# Mutating a minibinder against 7,8-dihydroneopterin aldolase

The target is 7,8-dihydroneopterin aldolase from Bacteroidota, or possibly one domain of it.

Target sequence: MDQIALEGMEFFAFHGYYDEEQRIGNKYGVDLFIRTDLLAAGASDKLDNTVNYEVLYRLIAEEMRAPARLLEHVAHRVLDRVMAELPHVQQVKISVSKFNPPLGGICHRARVTLKRKR

Starting minibinder: GEKKELEKAKKEIRKEVAKQLKELKKDLKKLRGKKKATSSKAEKRKLQRQIDQREFEFGMVYFEAHKYLLQNFKSISYKEVVDFLFDITEGF

Modelled complex:
């Protein structure tokens, strides 16, 4: 099954389990991979036959603006919206990363990866 | 020692973050004014993207500041870094 990917998206956002995390904010990374049939889009050169990158980015940006306690929760919200609003998407995988998490030592990122199938 | 280096770093960070916050507020005032002045949905979306990008750029200054303090100084806690930076910006 064919794939569209948006990789390396970065946001400054206010997620986190601790109140201090939500006060100060942090850098977050998002990678999104969807599985869908791209034959018609490839053959026709028509946007209506594919999944629009701008729509995907907008969905992600909107959910990143709403603070969540868990990375899993914001990831789950994005998956819910993709499956509800984009009926041609058969599978979606999202990774949400928190950079420099406050663990008391050096850690480049903490990342969750969630998947959804239709 | 580390205490003297930490206070030097905090002083430099306070100066830089305050400078960048002033520039952010100036830029956002212009962009938000333009957005309020147009009735075009397409122009509003374009201006909102510019606002978002500008806020992200300031967010990176803030992120780099707390990353630097946490990675280079063991005598300052996460809560102390948060309080320090929030004092400078008041939640910009």
């Amino acid at each position: 099954m064919d794939q569209i990917a948006l990789e390396g998206m970065e946001f400054f956002a206010f997620h986190g389990y601790y109140d201090e995390e939500q006060r100060i904010g942090n850098k977050y990374g998002v990678d999104l991979f969807i599985r869908t049939d791209l034959l018609a889009a490839g053959a026709s050169d028509k946007l209506d036959n594919t999944v629009n990158y701008e729509v995907l980015y907008r969905l992600i940006a909107e959910e990143m603006r709403a603070p969540a306690r868990l990375l899993e929760h914001v990831a789950h919200r994005v998956l819910d919206r993709v499956m509800a609003e984009l009926p041609h998407v058969q599978q979606v995988k999202i990774s949400v990363s928190k950079f420099n998490p406050p663990l008391g030592g050096i850690c480049h990122r903490a990342r969750v990866t969630l998947k959804r199938k239709r | 020692g580390e205490k003297k280096e930490l206070e030097k770093a905090k002083k430099e960070i306070r100066k830089e973050v305050a400078k960048q916050l002033k520039e952010l507020k100036k830029d956002l005032k212009k962009l938000r004014g333009k957005k309020k002045a147009t009735s075009s949905k397409a122009e509003k979306r374009k201006l909102q993207r510019q606002i978002d990008q500008r806020e992200f750029e300031f967010g990176m200054v803030y992120f780099e500041a707390h990353k630097y303090l946490l990675q280079n100084f063991k005598s300052i806690s996460y809560k102390e870094v948060v309080d320090f930076l929030f004092d400078i910006t008041e939640g910009f």

Nothing here was measured: every structure and every effect on binding is a computed prediction.

## Round 1: Y62K

Predicted binding improves with Y62K. On the binder's second helix, Y62 lies against the target's F12 and I24. Lysine keeps the F12 contact and hydrogen-bonds to the I24 backbone, while the binder's M60 slips off F12. Lysine probably suits this spot because its aliphatic stem can rest on a ring while its amine reaches a carbonyl. The mutation is kept.

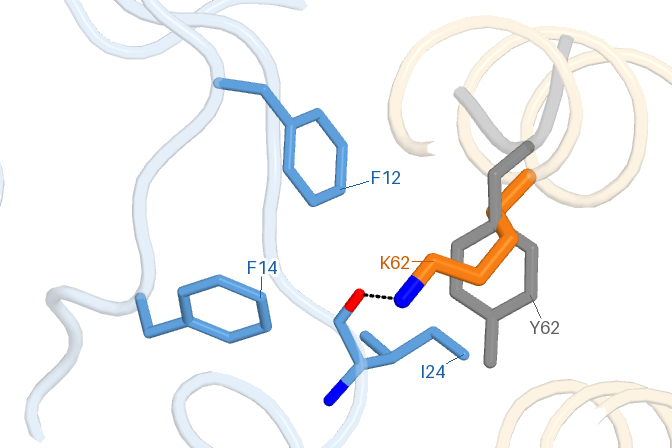
Y62K beside target F12, F14 and I24, with the old side chain gray, the new one orange and target residues blue. These views use one predicted model apiece and draw its polar contacts as dashes; some don't hold up in repeat predictions, and the text doesn't count them.

## Round 2: F86L+G91P

F86L+G91P yields a binder predicted to grip more firmly than the best design so far. On the third helix, F86 only grazes target R23 and I24, whereas leucine settles against both, although the binder's D83 loses its salt bridge to R23. Loop position 91 makes no lasting target contact with either residue. Better packing or a stiffer loop could be responsible, and we cannot separate them. Both mutations carry forward.

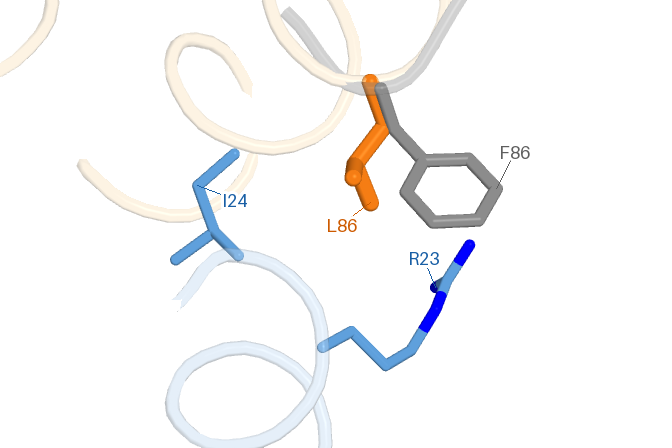
F86L with target R23 and I24.

## Round 3: V82M

Binding after V82M is predicted to be weaker. Methionine, like valine, meets target E20 and I24 from the third helix. The binder's H66 gains a hydrogen bond to target N100, but its Y78 comes off E20. The longer side chain may disturb its neighbor's packing, and valine stays.

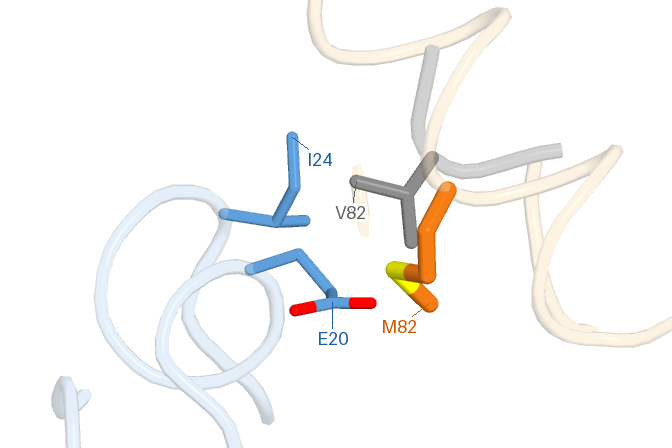
V82M with target E20 and I24.

## Round 4: G59L

Here we examine G59L, which sharply diminishes predicted binding. G59, on the second helix, hardly reaches target F12, and leucine lies against it. Binder Q71 also meets target I106, and the D83 bridge to target R23 returns. These gains do not explain the decline; perhaps the helix needs glycine to approach F12 closely.

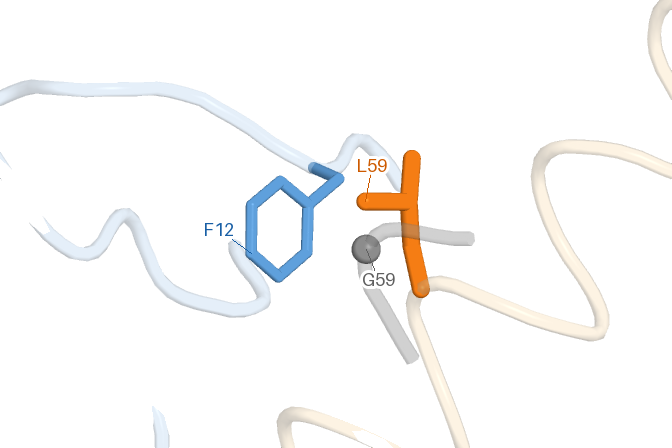
G59L with target F12.

## Round 5: V82E

In predicted binding, V82E falls far below the best design so far. Glutamate keeps valine's contact with target I24 but leaves E20. Binder Y78 loses target E20 and E21, and binder Q71 loses its hydrogen bond to N100. Repulsion between the new carboxylate and the target's glutamates is a likely cause.

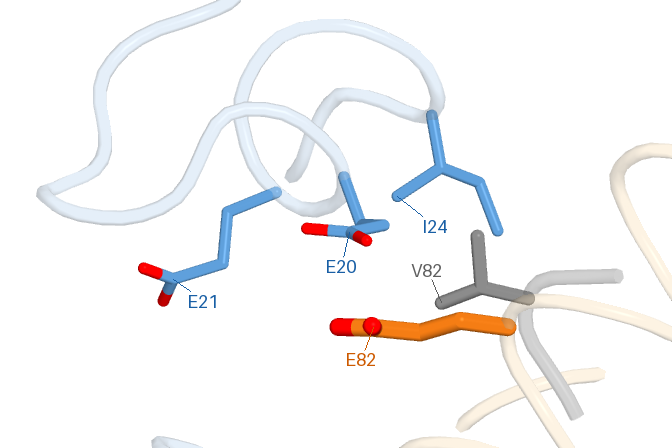
V82E with target E20, E21 and I24.

## Round 6: F56R+G59Q

The F56R+G59Q variant is modelled as a much poorer binder. F56, on the second helix, covers target strand residues E10, F11 and F12, while arginine finds no stable partner. Glutamine at 59 presses on F12, and binder K62 picks up target I24, but the Q71 bond to target N100 disappears. Losing the ring and filling glycine's space could each be costly.

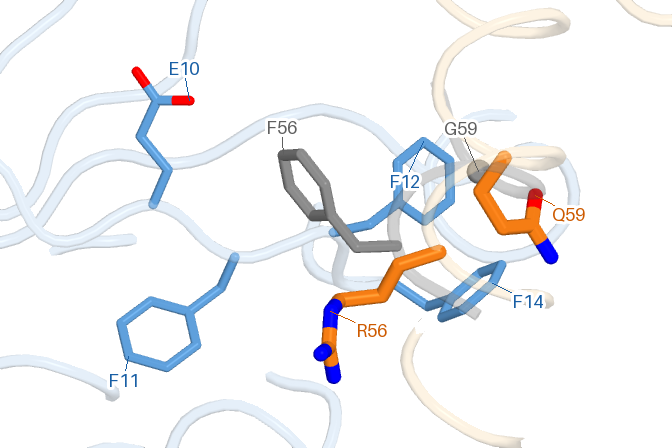
F56R+G59Q with target E10, F11, F12 and F14.

## Round 7: F63W

Predicted binding worsens with F63W. From the second helix, both rings touch target N26, K27, F99 and N100, so the contacts offer no explanation. The larger indole may simply fit less comfortably.

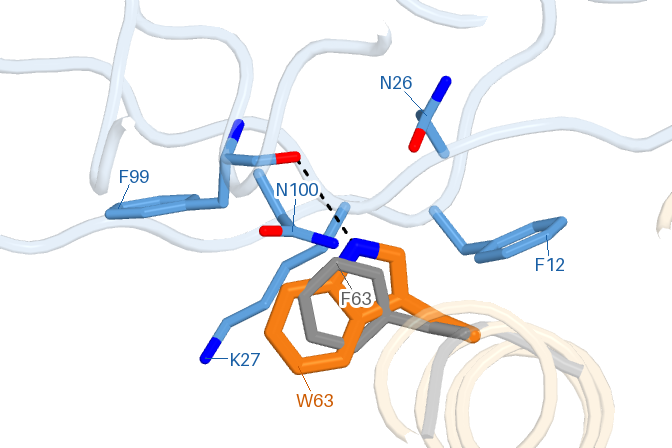
F63W with target F12, N26, K27, F99 and N100.

## Round 8: H66K

H66K gives a binder expected to hold the target more firmly. H66, on the second helix, only brushes target N26 and N100; lysine hydrogen-bonds to the backbone of G25 in the target's loop. Binder K79 now meets target E20 and D83 again pairs with R23, though Q71 lets go of N100. As at 62, a long, flexible donor seems well suited to reaching the target's backbone. This becomes the best design so far.

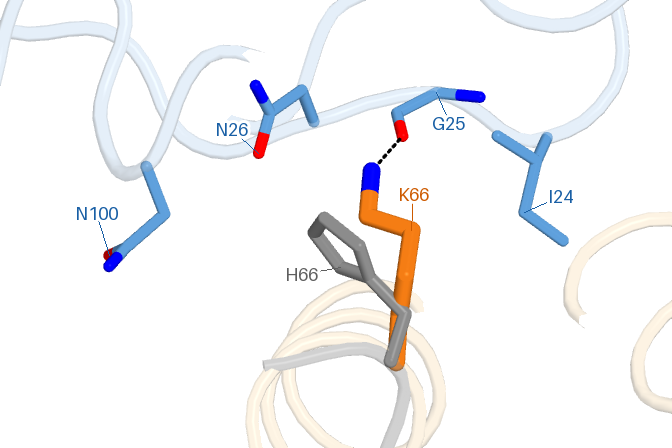
H66K with target I24, G25, N26 and N100.

## Round 9: M60W

Computed binding after M60W is far weaker. Both side chains rest on target K27 from the second helix, so the contacts leave the drop unexplained. Possibly a rigid indole cannot adapt where methionine can.

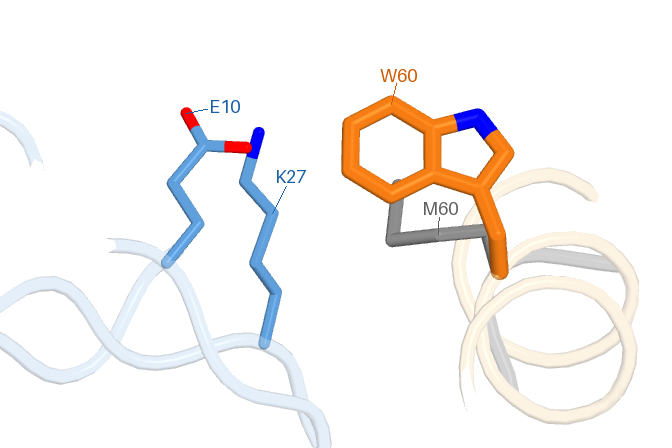
M60W with target E10 and K27.

## Round 10: G59Q

Next comes G59Q alone, and it reduces predicted binding. Glutamine leans on target F12, which glycine scarcely touches, but binder K62 loses F12 while K66 gains target I24. Together with leucine, this suggests that a sizeable side chain at 59 gets in the way. It may also account for part of the loss in round 6.

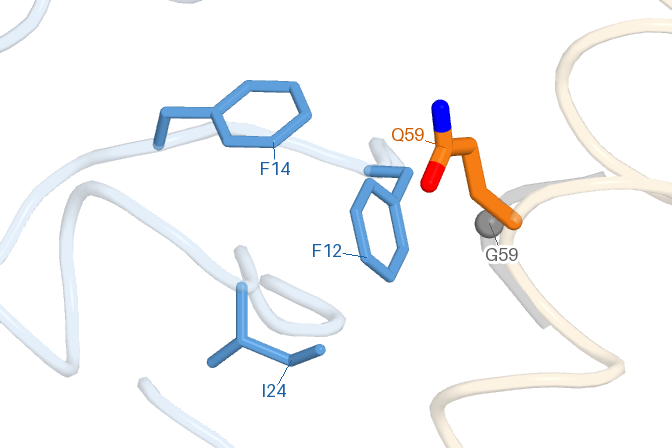
G59Q with target F12, F14 and I24.

## Round 11: Y78A+V82T

Y78A+V82T underperforms the best design so far in predicted binding. On the third helix, Y78 spans target E20, E21 and P102, and alanine retains only P102. Threonine keeps valine's partners, target E20 and I24. Binder E90 gains a salt bridge to target R23, but K66, K79 and D83 lose their links to target G25, E20 and R23, respectively. Either the missing ring or the added polarity could be the cause.

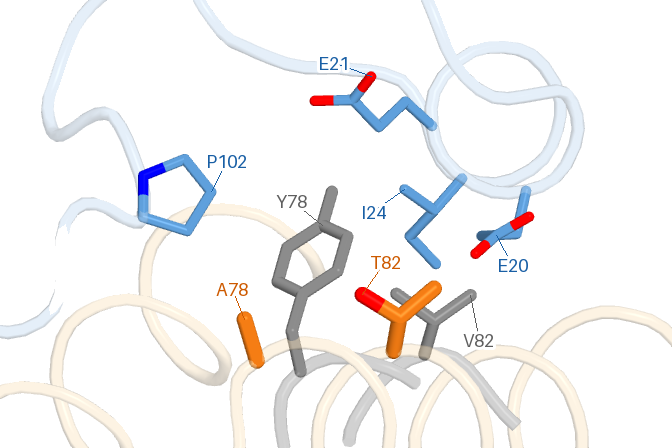
Y78A+V82T with target E20, E21, I24 and P102.

## Round 12: F63K

The F63K variant is predicted to be a weaker binder. Lysine stays against target K27 and hydrogen-bonds to N100, but gives up the ring's packing on N26, F99 and N100. Binder F56 also reaches K27. A hydrogen bond apparently cannot replace that broad contact, and a positive charge beside target K27 may add a penalty.

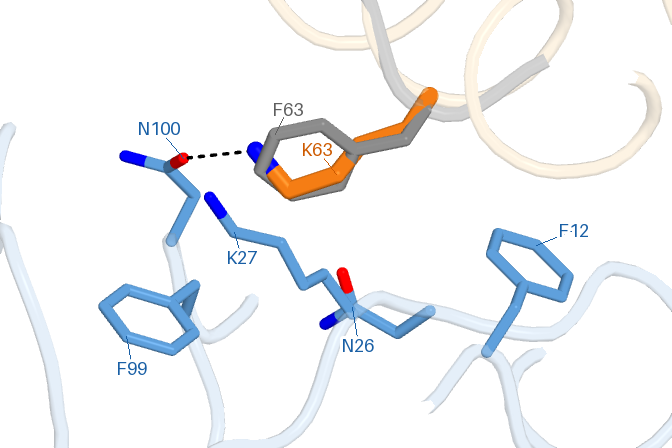
F63K with target F12, N26, K27, F99 and N100.

## Round 13: D83N

Predicted binding holds about level with D83N. The salt bridge from the third helix to target R23 gives way to a glancing contact, which suggests that this ion pair contributes little. With no clear gain, aspartate stays.

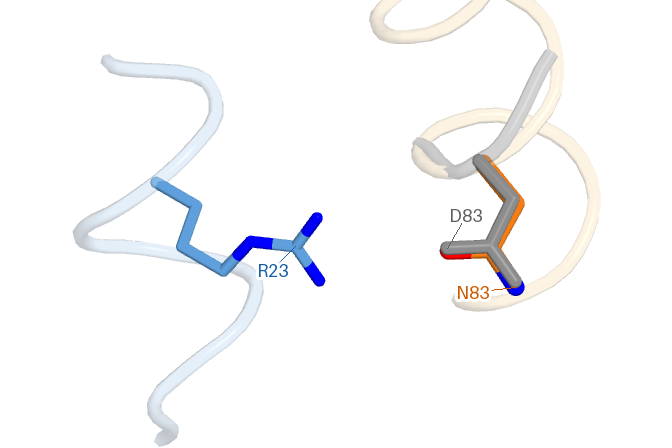
D83N with target R23.

## Round 14: Y78F

Y78F yields a binder predicted to grip about as firmly as the best design so far. Phenylalanine covers the same target residues, E20, E21 and P102, and binder K66 adds a hydrogen bond to target N26. The hydroxyl looks dispensable, but tyrosine is retained.

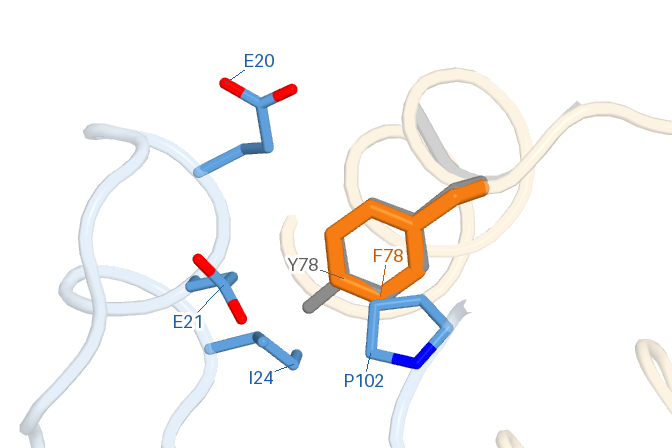
Y78F with target E20, E21, I24 and P102.

## Round 15: L85W

Binding after L85W is expected to be much weaker. L85, on the third helix, now only skims target I24, and tryptophan packs against it. Binder K62 gains I24 and K66 bonds to target N26, but binder L86 loses I24 and the D83 bridge to R23 breaks. The indole seems to displace a well-seated neighbor.

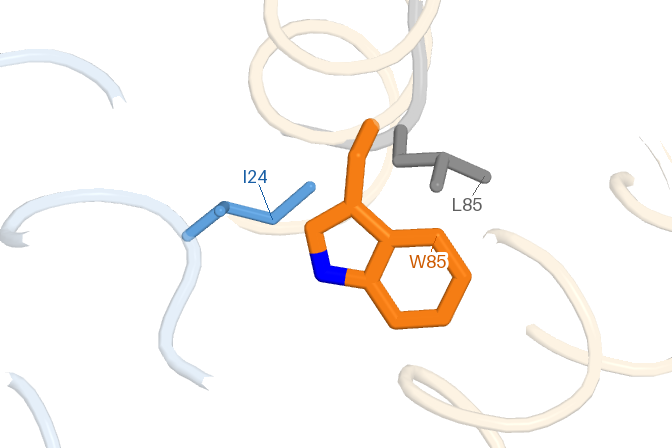
L85W with target I24.

## Round 16: F56L

Turning to F56L, we find predicted binding diminished. Leucine still touches target F11 and F12 but no longer reaches E10. Hydrophobicity alone seems insufficient here; a flat ring probably covers the strand better.

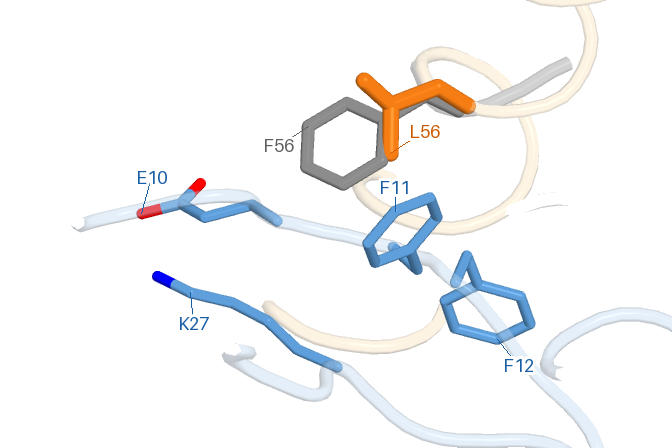
F56L with target E10, F11, F12 and K27.

## Round 17: F63H+K66L

F63H+K66L trails the best design so far in computed binding. Histidine hydrogen-bonds to target N26 and N100 and rests on K27 and N100, but loses F99. Leucine trades the bond to the target's G25 backbone for contact with I24. Binder Q71 gains target I106, while K79 leaves E20. Both positions surrender something plausibly useful, so neither can be singled out.

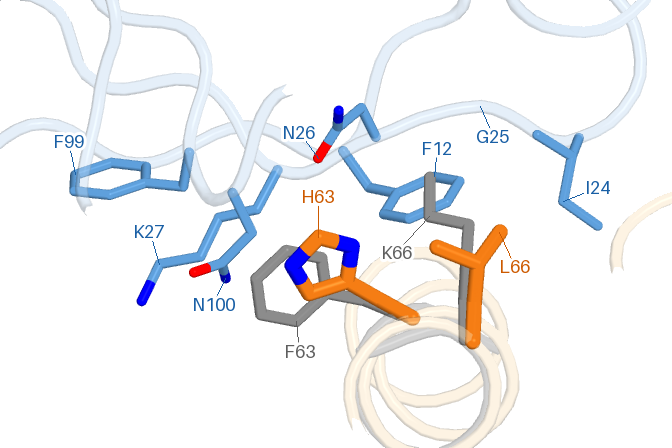
F63H+K66L with target F12, I24, G25, N26, K27, F99 and N100.

## Round 18: F56I

The F56I variant comes out as a poorer binder in the prediction. Isoleucine loses target F11 and only grazes E10 and F12, although binder K66 gains a hydrogen bond to target N26. Like leucine, it appears unable to match the ring's reach.

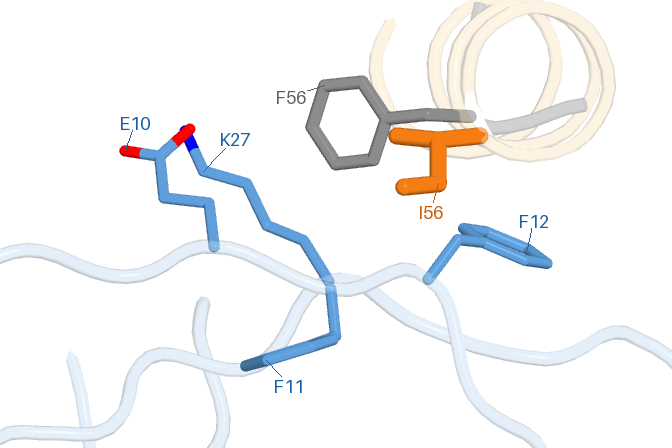
F56I with target E10, F11, F12 and K27.

## The final design: Y62K+H66K+F86L+G91P

The best design overall is the one from round 8. It is predicted to bind far better than the start, and its interface is modelled with confidence.

Final sequence: GEKKELEKAKKEIRKEVAKQLKELKKDLKKLRGKKKATSSKAEKRKLQRQIDQREFEFGMVKFEAKKYLLQNFKSISYKEVVDFLLDITEPF

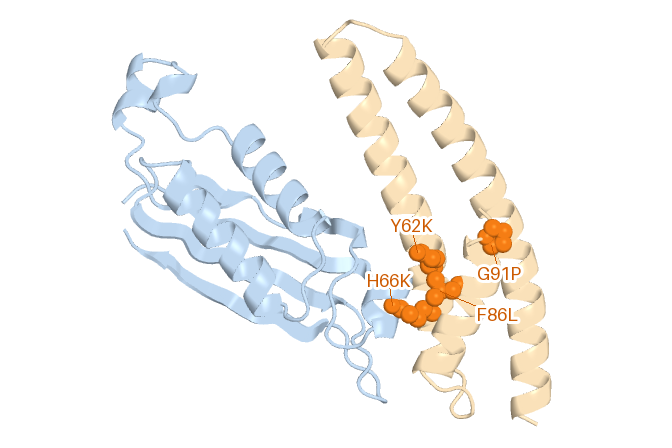
The final complex, with the target pale blue, the binder pale orange and the side chains that differ from the start as orange spheres.

## What this target wants

On the binder's second helix, the predictions favor phenylalanine at 56, across the target's E10 to F12 strand, and at 63, among target N26, K27, F99 and N100. Aliphatic replacements at 56 fare worse, as do bulkier or charged ones at 63. Lysine is favored at 62 and 66, where it hydrogen-bonds to the backbone of target I24 and G25. Position 59 does best as glycine, and 60 as methionine against target K27.

On the third helix, the predictions support tyrosine or phenylalanine at 78, over target E20, E21 and P102, and a compact valine at 82, against E20 and I24. Leucine at 86 fits against target R23 and I24, though its predicted benefit is seen only together with G91P. The salt bridge from binder D83 appears optional.

The predictions argue against an acid at 82, near the target's glutamates, and against extra bulk at 59, 60, 63, 82 and 85. A new contact from a larger side chain is no guarantee of better predicted binding, especially when its neighbors lose theirs.